Researcher: The target is acyl carrier protein from Escherichia coli: MVNREIVMDYILSCLQDLVENGVEIKPDSDLVNDLGLESIKVMVLLMMLEDRFDISIPINILLDVKTPAQLMETLLPWLENK

The starting nanobody, numbered sequentially rather than by an antibody scheme, is: QVQLVESGGGLVQAGGSLRLSCAASGLDTAEYVMGWFRQAPGKEREFVAAIDWEGDTEYADSVKGRFTISRDNSKNTQYLQMNSLKPEDTAVYYCAAIYEFWNPGGRRNSYWGQGTQVTVSS

Predicted complex (target, then binder):
């Protein structure tokens, strides 16, 4: 019972605040092409994630992430950084 | 070191206006995405507004048309003008900044203020 579900739920919640109304958000949605997540929104997402989980992640990692599921997988190692 | 200090919060009646300020020290706001977040009691912190170094802005749907983020880099300060306030806007408002340039090695990119209370009475 890792924190995967909590991490995914928070990511989806953050995206709900950043994505336009009426757009469906799924773990396999393309962050850019399906959800319209572009540079300022990506930076806002990073602010929220670093604050919620008290972690530090390089911004360039988000540039390689395409979906919420990939973001969760990328964050998991940083959540165990203790 | 980096410090973000919010001011301008307070009590206001519904329909009223407030202007929040966030003064930065230890960083150059021209190199950061600056933003505002808010947290009501018992709720998660939520995004309100952000402005990047080119002046592009983003707003949460709940505040579009009512709130305006701006910055004055000569004063190293950003602002949130809040108009047509509603009781649902009641929260602690946090200023935040995140560095826009590549940061290898997993170092923290973001900084947060301690918050300022905004209370909107009906």
């Amino acid at each position: 019972m890792v924190n995967r579900e909590i991490v995914m739920d928070y990511i989806l919640s953050c995206l709900q605040d950043l994505v336009e109304n009426g757009v469906e958000i799924k773990p396999d949605s393309d962050l850019v092409n399906d959800l319209g997540l572009e540079s300022i929104k990506v930076m806002v997402l990073l602010m929220m994630l670093e604050d919620r989980f008290d972690i530090s992640i390089p911004i360039n990692i988000l540039l390689d992430v395409k979906t919420p599921a990939q973001l969760m997988e990328t964050l998991l190692p940083w959540l165990e950084n203790k | 070191q980096v410090q973000l200090v919010e001011s301008g919060g307070g009590l206001v009646q519904a329909g009223g206006s407030l202007r929040l300020s966030c003064a930065a020290s230890g960083l150059d706001t021209a190199e950061y995405v600056m933003g505002w977040f808010r947290q009501a009691p018992g709720k998660e912190r939520e995004f309100v507004a952000a402005i990047d170094w080119e002046g592009d802005t983003e707003y949460a749907d709940s505040v579009k048309g009512r709130f305006t983020i701006s910055r004055d880099n000569s004063k190293n300060t950003q602002y949130l003008q809040m108009n047509s306030l509603k009781p649902e806007d009641t929260a602690v408002y946090y200023c935040a900044a995140i560095y826009e340039f590549w940061n290898p090695g997993g170092r923290r990119n973001s900084y947060w203020g301690q918050g300022t209370q905004v209370t909107v009475s009906s």

Modeller: All structures and outcomes here are computed rather than measured, with each effect judged by comparing predicted interfaces.

Researcher: What do Ile98 to Val and Trp102 to Tyr do in the binder's CDR3?

Modeller: Predicted affinity is about the same, so the starting design remains the baseline. The shorter valine still touches target Met43 and Met47 but no longer reaches Leu46, and the tyrosine loses tryptophan's contact with target Asn60.

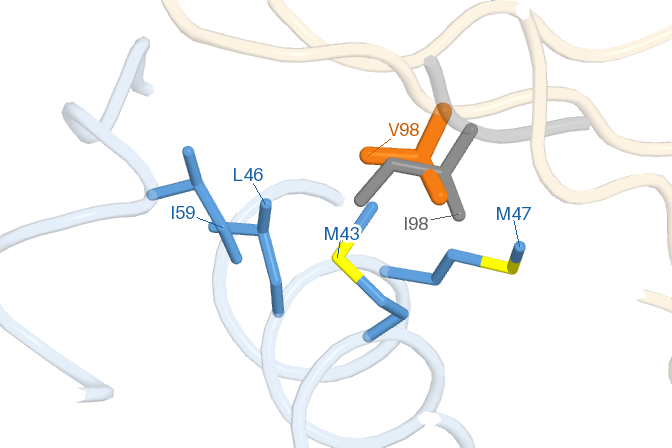
Ile98 to Val, with the old side chain gray, the new one orange, and target Met43, Leu46, Met47 and Ile59 blue. Each close-up shows one of several predicted models, with close polar atoms joined by dashes; the discussion ignores those that don't recur across predictions.

Researcher: What about Arg107 to Tyr with Asn109 to Leu, in the same loop?

Modeller: The modelled interface holds steady, and neither mutation is kept. Tyr107 rests against target Pro58, while Leu109 gives up asparagine's hydrogen bonds to target Glu50 and the Ile57 backbone. The new packing may offset the lost polar contacts.

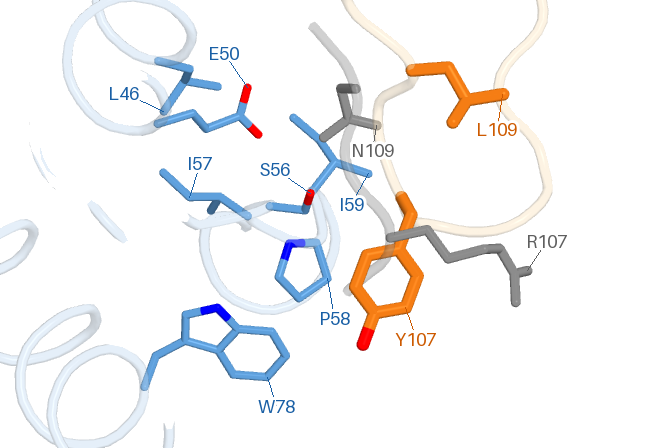
Asn109 to Leu and Arg107 to Tyr, near target Glu50, Ser56, Ile57 and Pro58.

Researcher: And Thr57 to Asn in CDR2, with Ile98 to Pro?

Modeller: This mutant is predicted to weaken binding and is dropped. Binder Thr57 only grazes target Ile40, whereas Ile98 lies against target Met43, Leu46 and Met47. Proline could disturb that hydrophobic packing, but the mutant cannot be placed reliably enough to tell.

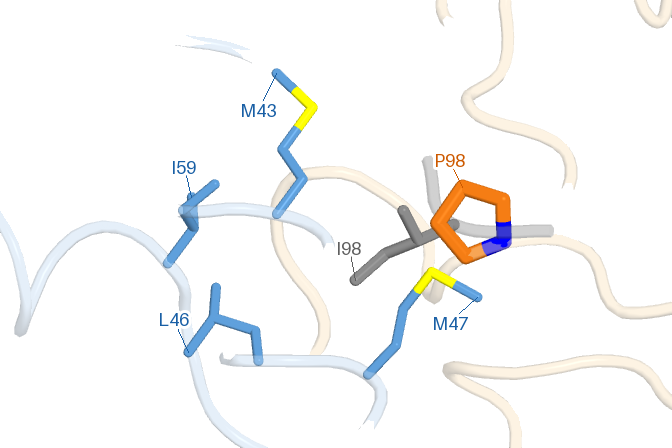
Ile98 to Pro, beside target Met43, Leu46 and Met47.

Researcher: How do Gly105 to Ala and Ser110 to Thr fare in CDR3?

Modeller: They leave predicted affinity essentially unchanged, so the baseline stands. Position 105 makes no lasting contact either way. Threonine retains a hydroxyl and a hydrogen bond to target Glu50, though the backbone bond to that residue and the contact with target Met47 disappear.

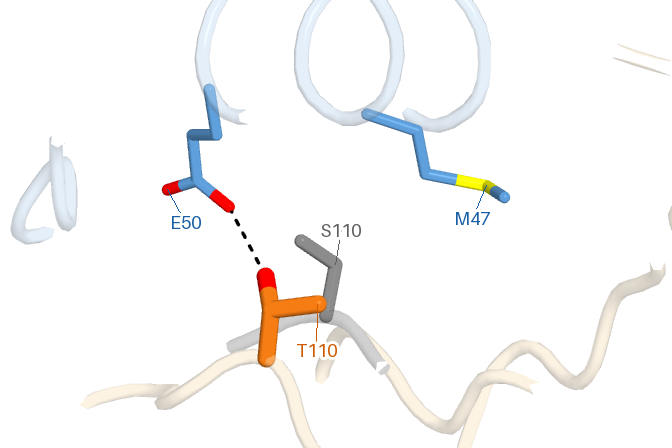
Ser110 to Thr, with target Met47 and Glu50.

Researcher: What follows from Asp52 to Val in CDR2 and Arg108 to Tyr in CDR3?

Modeller: The modelled interface deteriorates sharply, and both are discarded. In the baseline, Asp52 touches target Ile40, and Arg108 forms a salt bridge with target Asp54. Tyrosine cannot supply that charge, but with the mutant's position uncertain, neither mutation can be singled out.

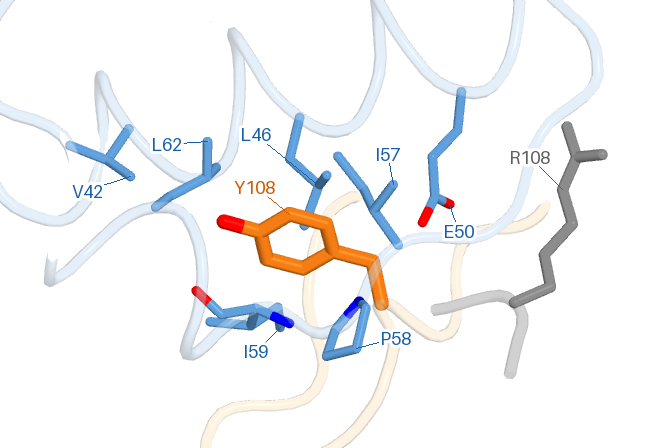
Arg108 to Tyr, overlaid on the baseline pose near target Leu46, Glu50, Ile57 and Ile59.

Researcher: Suppose the binder takes Asp56 to Pro in CDR2, plus Asn109 to Ile?

Modeller: Predicted affinity decreases, so the baseline stays. Asp56 has little contact to lose, while isoleucine cannot make the side-chain hydrogen bonds of Asn109. An earlier mutant tolerates leucine at 109, so proline's rigid backbone may contribute, although no dependable structure emerges.

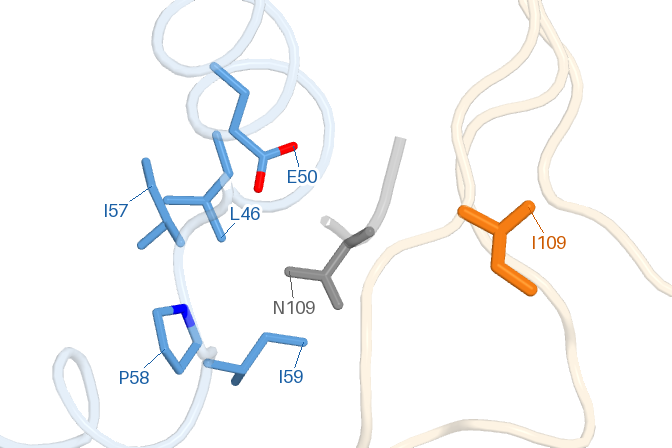
Asn109 to Ile, near target Glu50, Ile57 and Pro58.

Researcher: What about Glu58 to Leu in CDR2, with Gly106 to Val and Arg108 to Lys in CDR3?

Modeller: Together they are predicted to strengthen binding, and this becomes the baseline. Leu58 gives up glutamate's salt bridge to target Lys41 but still lies against Ile40 and Lys41, whose hydrocarbon portions may suit leucine. Val106 and Lys108 have no stable contacts. Elsewhere, binder Phe47 gains target Met48 and binder Asp61 meets target Asn21, so the benefit may be distributed.

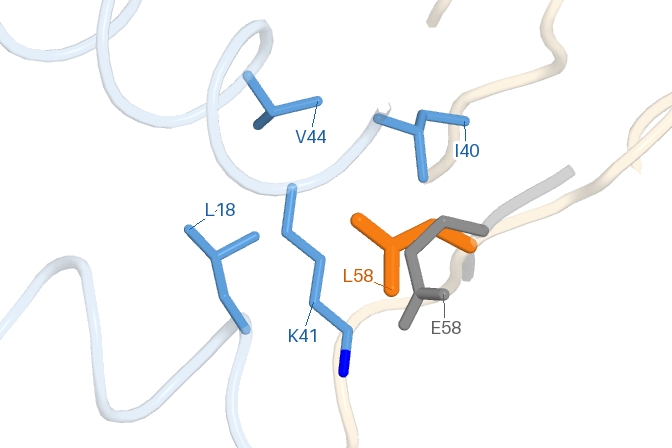
Glu58 to Leu, beside target Ile40, Lys41 and Val44.

Researcher: And Ile51 to Tyr with Leu58 to Pro, both in CDR2?

Modeller: That pair is expected to reduce affinity greatly and is not kept. Binder Ile51 only brushes target Ile40, while Leu58 sits against Ile40 and Lys41. A bulky ring or a proline might distort this stretch, but the mutant has no trustworthy placement.

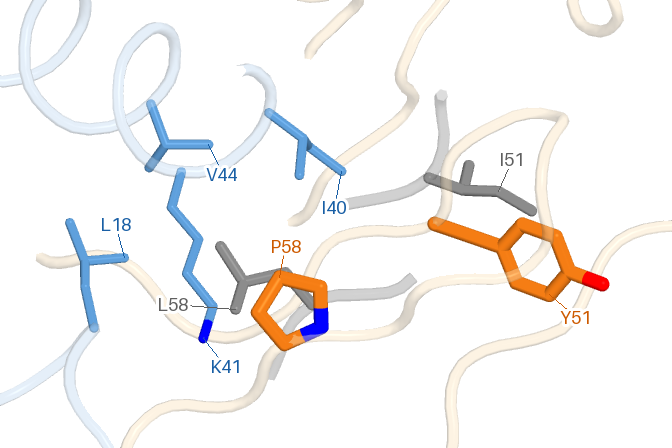
Leu58 to Pro and Ile51 to Tyr, near target Ile40, Lys41 and Val44.

Researcher: What happens with Val33 to Thr in CDR1 and Trp102 to Tyr?

Modeller: The modelled interface improves, and both join the baseline. Position 33 keeps target Met43 and trades Ile40 for Met47. Tyr102 reaches target Asn60, where the previous baseline's tryptophan has no steady partner, and binder Asn109 regains its bond to the target Ile57 backbone. Tyr102 also appears in a neutral mutant, so its value may depend on its surroundings.

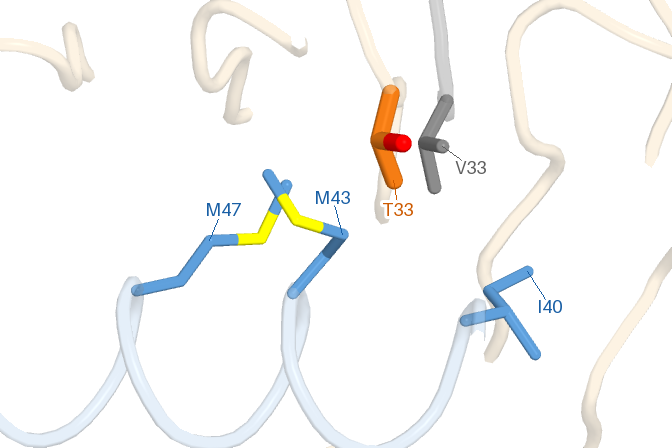
Val33 to Thr, with target Ile40, Met43 and Met47.

Researcher: How does the binder respond to Leu58 to Lys and Arg107 to Tyr?

Modeller: Predicted affinity decreases steeply, and the baseline is retained. Lysine would put a positive charge where leucine meets target Lys41. Arg107 bonds through its backbone to target Ser56, and an earlier mutant tolerates tyrosine there. Repulsion is therefore plausible, though the mutant's arrangement is unresolved.

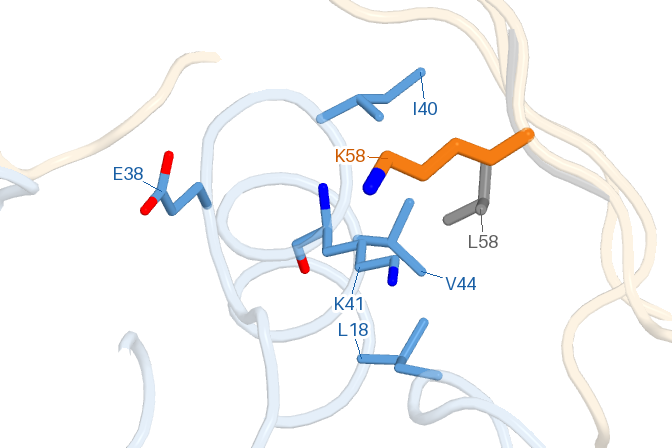
Leu58 to Lys, overlaid on the baseline pose near target Glu38, Ile40 and Lys41.

Researcher: What about Thr33 to Val with Tyr102 to Thr?

Modeller: They are predicted to diminish binding and are set aside. Val33 holds target Met43 but loses Met47, and the small Thr102 no longer reaches target Asn60. Binder Asn109 also loses its hydrogen bonds to target Glu50 and Ile57, and new packing elsewhere apparently fails to compensate.

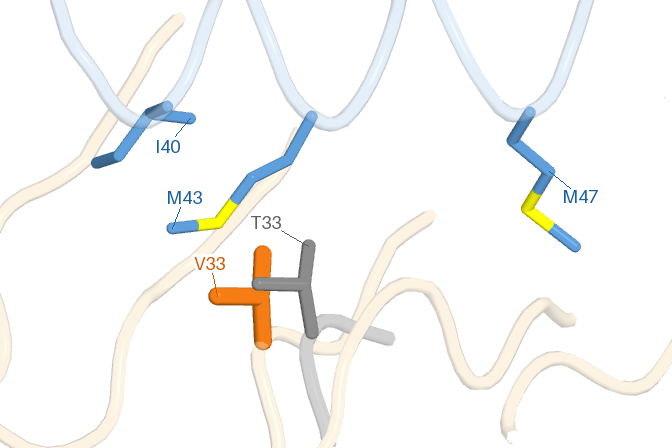
Thr33 to Val, beside target Ile40, Met43 and Met47.

Researcher: And Asp52 to Trp, with Ala96 to Pro at the base of CDR3?

Modeller: The modelled interface deteriorates badly, so neither is adopted. Trp52 spreads from target Ile40 onto Ser39 and Met43, and Pro96 meets target Met47 more fully than alanine, while binder Phe47 loses target Met48. These contacts do not explain so large a drop.

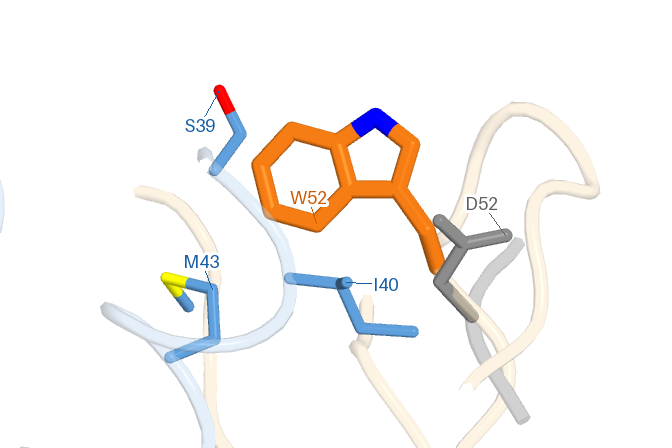
Asp52 to Trp, with target Ser39, Ile40 and Met43.

Researcher: What comes of Leu58 to Tyr and Asn109 to Gly?

Modeller: This mutant is predicted to weaken binding severely, leaving the baseline in place. Glycine removes the side chain that bonds to target Glu50, Ser56 and Ile57, and tyrosine may crowd leucine's place by target Ile40 and Lys41. Without a reliable structure, both explanations are tentative.

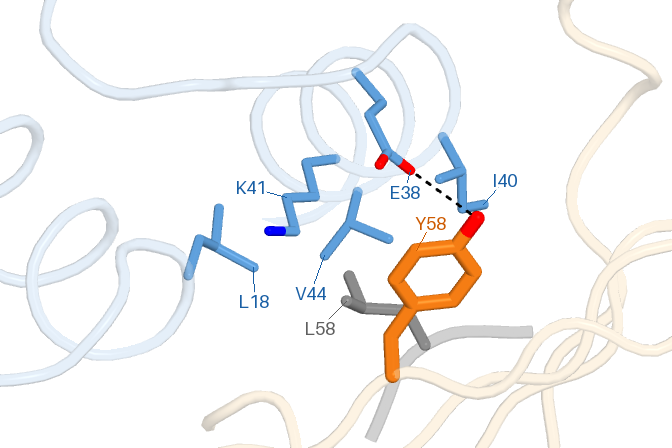
Leu58 to Tyr, near target Ile40, Lys41 and Val44.

Researcher: How about the binder's Asp56 to Lys with Ser110 to Thr?

Modeller: Predicted affinity increases, giving a new baseline. Where aspartate only skims target Ile40, Lys56 lies against it and forms a salt bridge with target Glu38. Thr110 preserves serine's hydrogen bonds to target Glu50 and adds packing against Met47 and Glu50. The charge reversal seems well suited to its acidic neighbour, but either mutation could contribute.

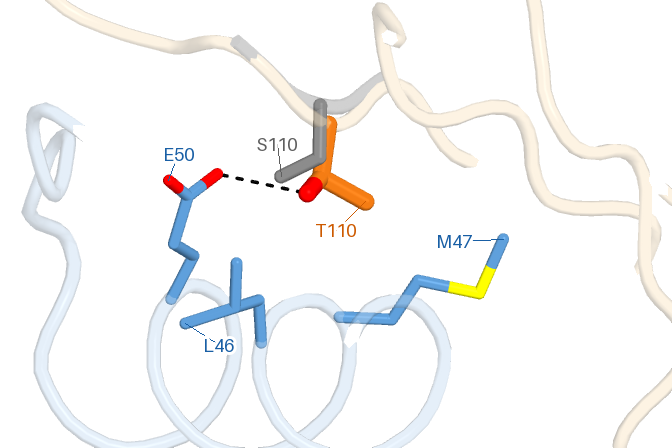
Ser110 to Thr, beside target Leu46, Met47 and Glu50.

Researcher: What is the effect of Ile98 to Val with Asn109 to Trp?

Modeller: Predicted affinity decreases markedly, and both are dropped. Val98 loses target Leu46, while Trp109 exchanges hydrogen bonds to target Glu50 and Ile57 for packing against Pro58 and Ile59. The first mutant tolerates Val98, so tryptophan's bulk is the likelier cause.

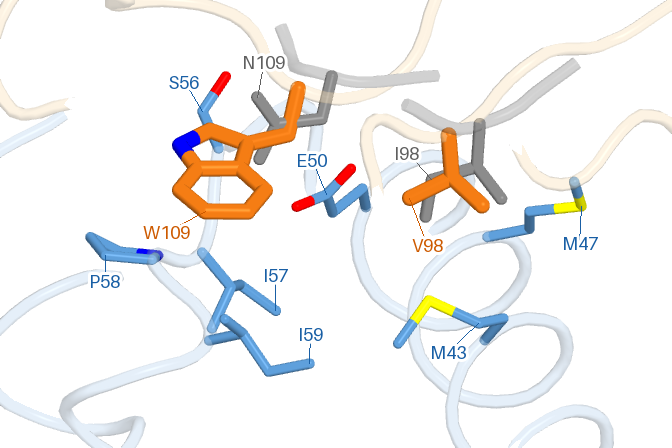
Asn109 to Trp and Ile98 to Val, near target Met43, Met47, Glu50, Pro58 and Ile59.

Researcher: What do Asp52 to Asn, Tyr102 to Phe and Thr110 to Ile do together?

Modeller: They are expected to reduce affinity, and none is carried forward. Asn52 still touches target Ile40, and the ring at 102 shifts from target Pro58 to Ile59 and Asn60. Ile110 keeps threonine's packing, but both it and binder Asn109 lose their hydrogen bonding to target Glu50. Depriving that carboxylate of partners is a likely cost.

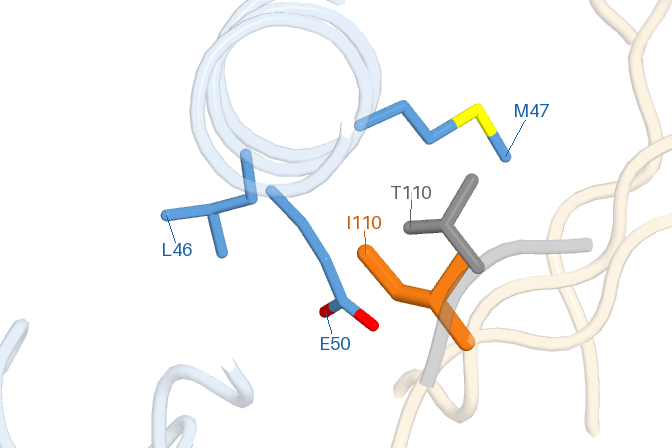
Thr110 to Ile, with target Leu46, Met47 and Glu50.

Researcher: And Phe101 to His with Asn109 to Thr, both in CDR3?

Modeller: They are predicted to boost binding and enter the baseline. Position 101 has no stable contact either way. Thr109 bonds to target Ser56 in place of Glu50 and Ile57, while binder Tyr102 gains target Leu63 and Arg107 bonds to the target Ser56 backbone. The loop may settle more favorably as a whole.

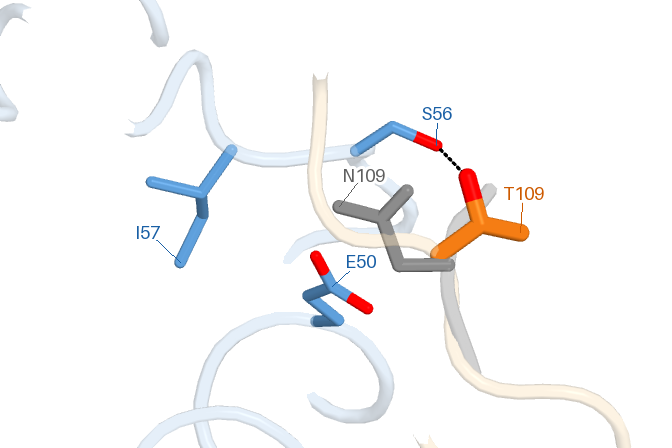
Asn109 to Thr, beside target Glu50, Ser56 and Ile57.

Researcher: What about Thr33 to Leu with Tyr102 to Ile?

Modeller: The modelled interface deteriorates greatly, so the baseline holds. Leu33 adds target Ile40 to its Met43 contact, but binder Asp52 loses Ile40, perhaps through crowding. Ile102 loses tyrosine's contacts with target Ile59 and Leu63.

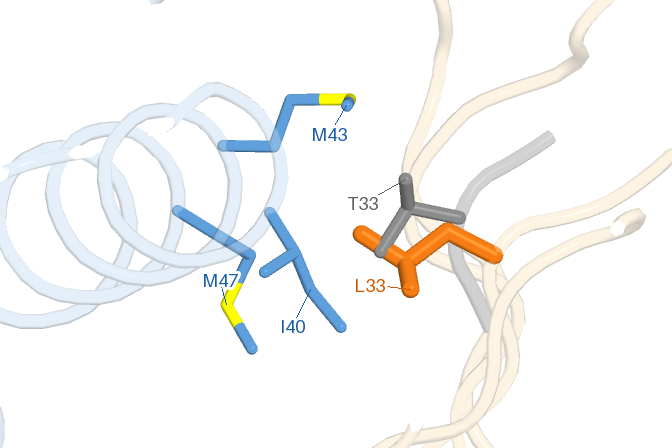
Thr33 to Leu, near target Ile40, Met43 and Met47.

Researcher: Which design is best overall?

Modeller: The baseline carrying Thr33, Lys56, Leu58, His101, Tyr102, Val106, Lys108, Thr109 and Thr110 is predicted to bind far more strongly than the start: QVQLVESGGGLVQAGGSLRLSCAASGLDTAEYTMGWFRQAPGKEREFVAAIDWEGKTLYADSVKGRFTISRDNSKNTQYLQMNSLKPEDTAVYYCAAIYEHYNPGVRKTTYWGQGTQVTVSS

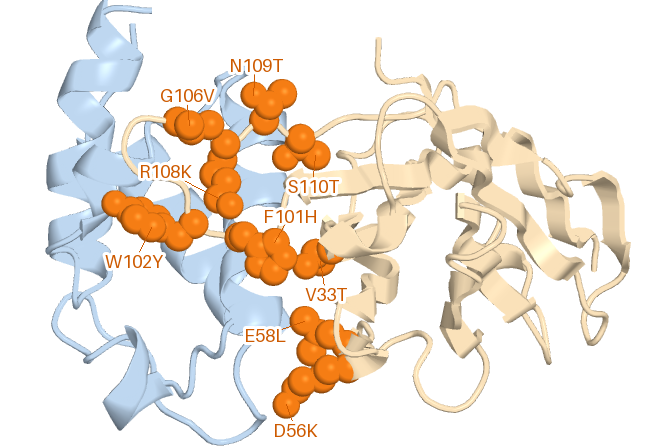
The final complex, with the target pale blue, the binder pale orange and the side chains that differ from the start as orange spheres.

Researcher: What does this target want from a binder?

Modeller: The predictions favor covering the target's hydrophobic helical face, from Ile40 to Met48, with binder Phe37, Phe47, Leu58 and Ile98, plus a compact Thr33. Around it they favor complementary charges, binder Lys56 by target Glu38 and binder Arg45 by target Asp51. In CDR3, they favor a hydroxyl at 110 for target Glu50, a small polar residue at 109 for target Ser56, and tyrosine at 102 for target Ile59 and Leu63.

They argue against prolines at binder positions 56, 58, 96 and 98, replacing Asp52, lysine or tyrosine at 58, nonaromatic residues at 102, and glycine or tryptophan at 109. Every mutant combines mutations, so these preferences remain inferences.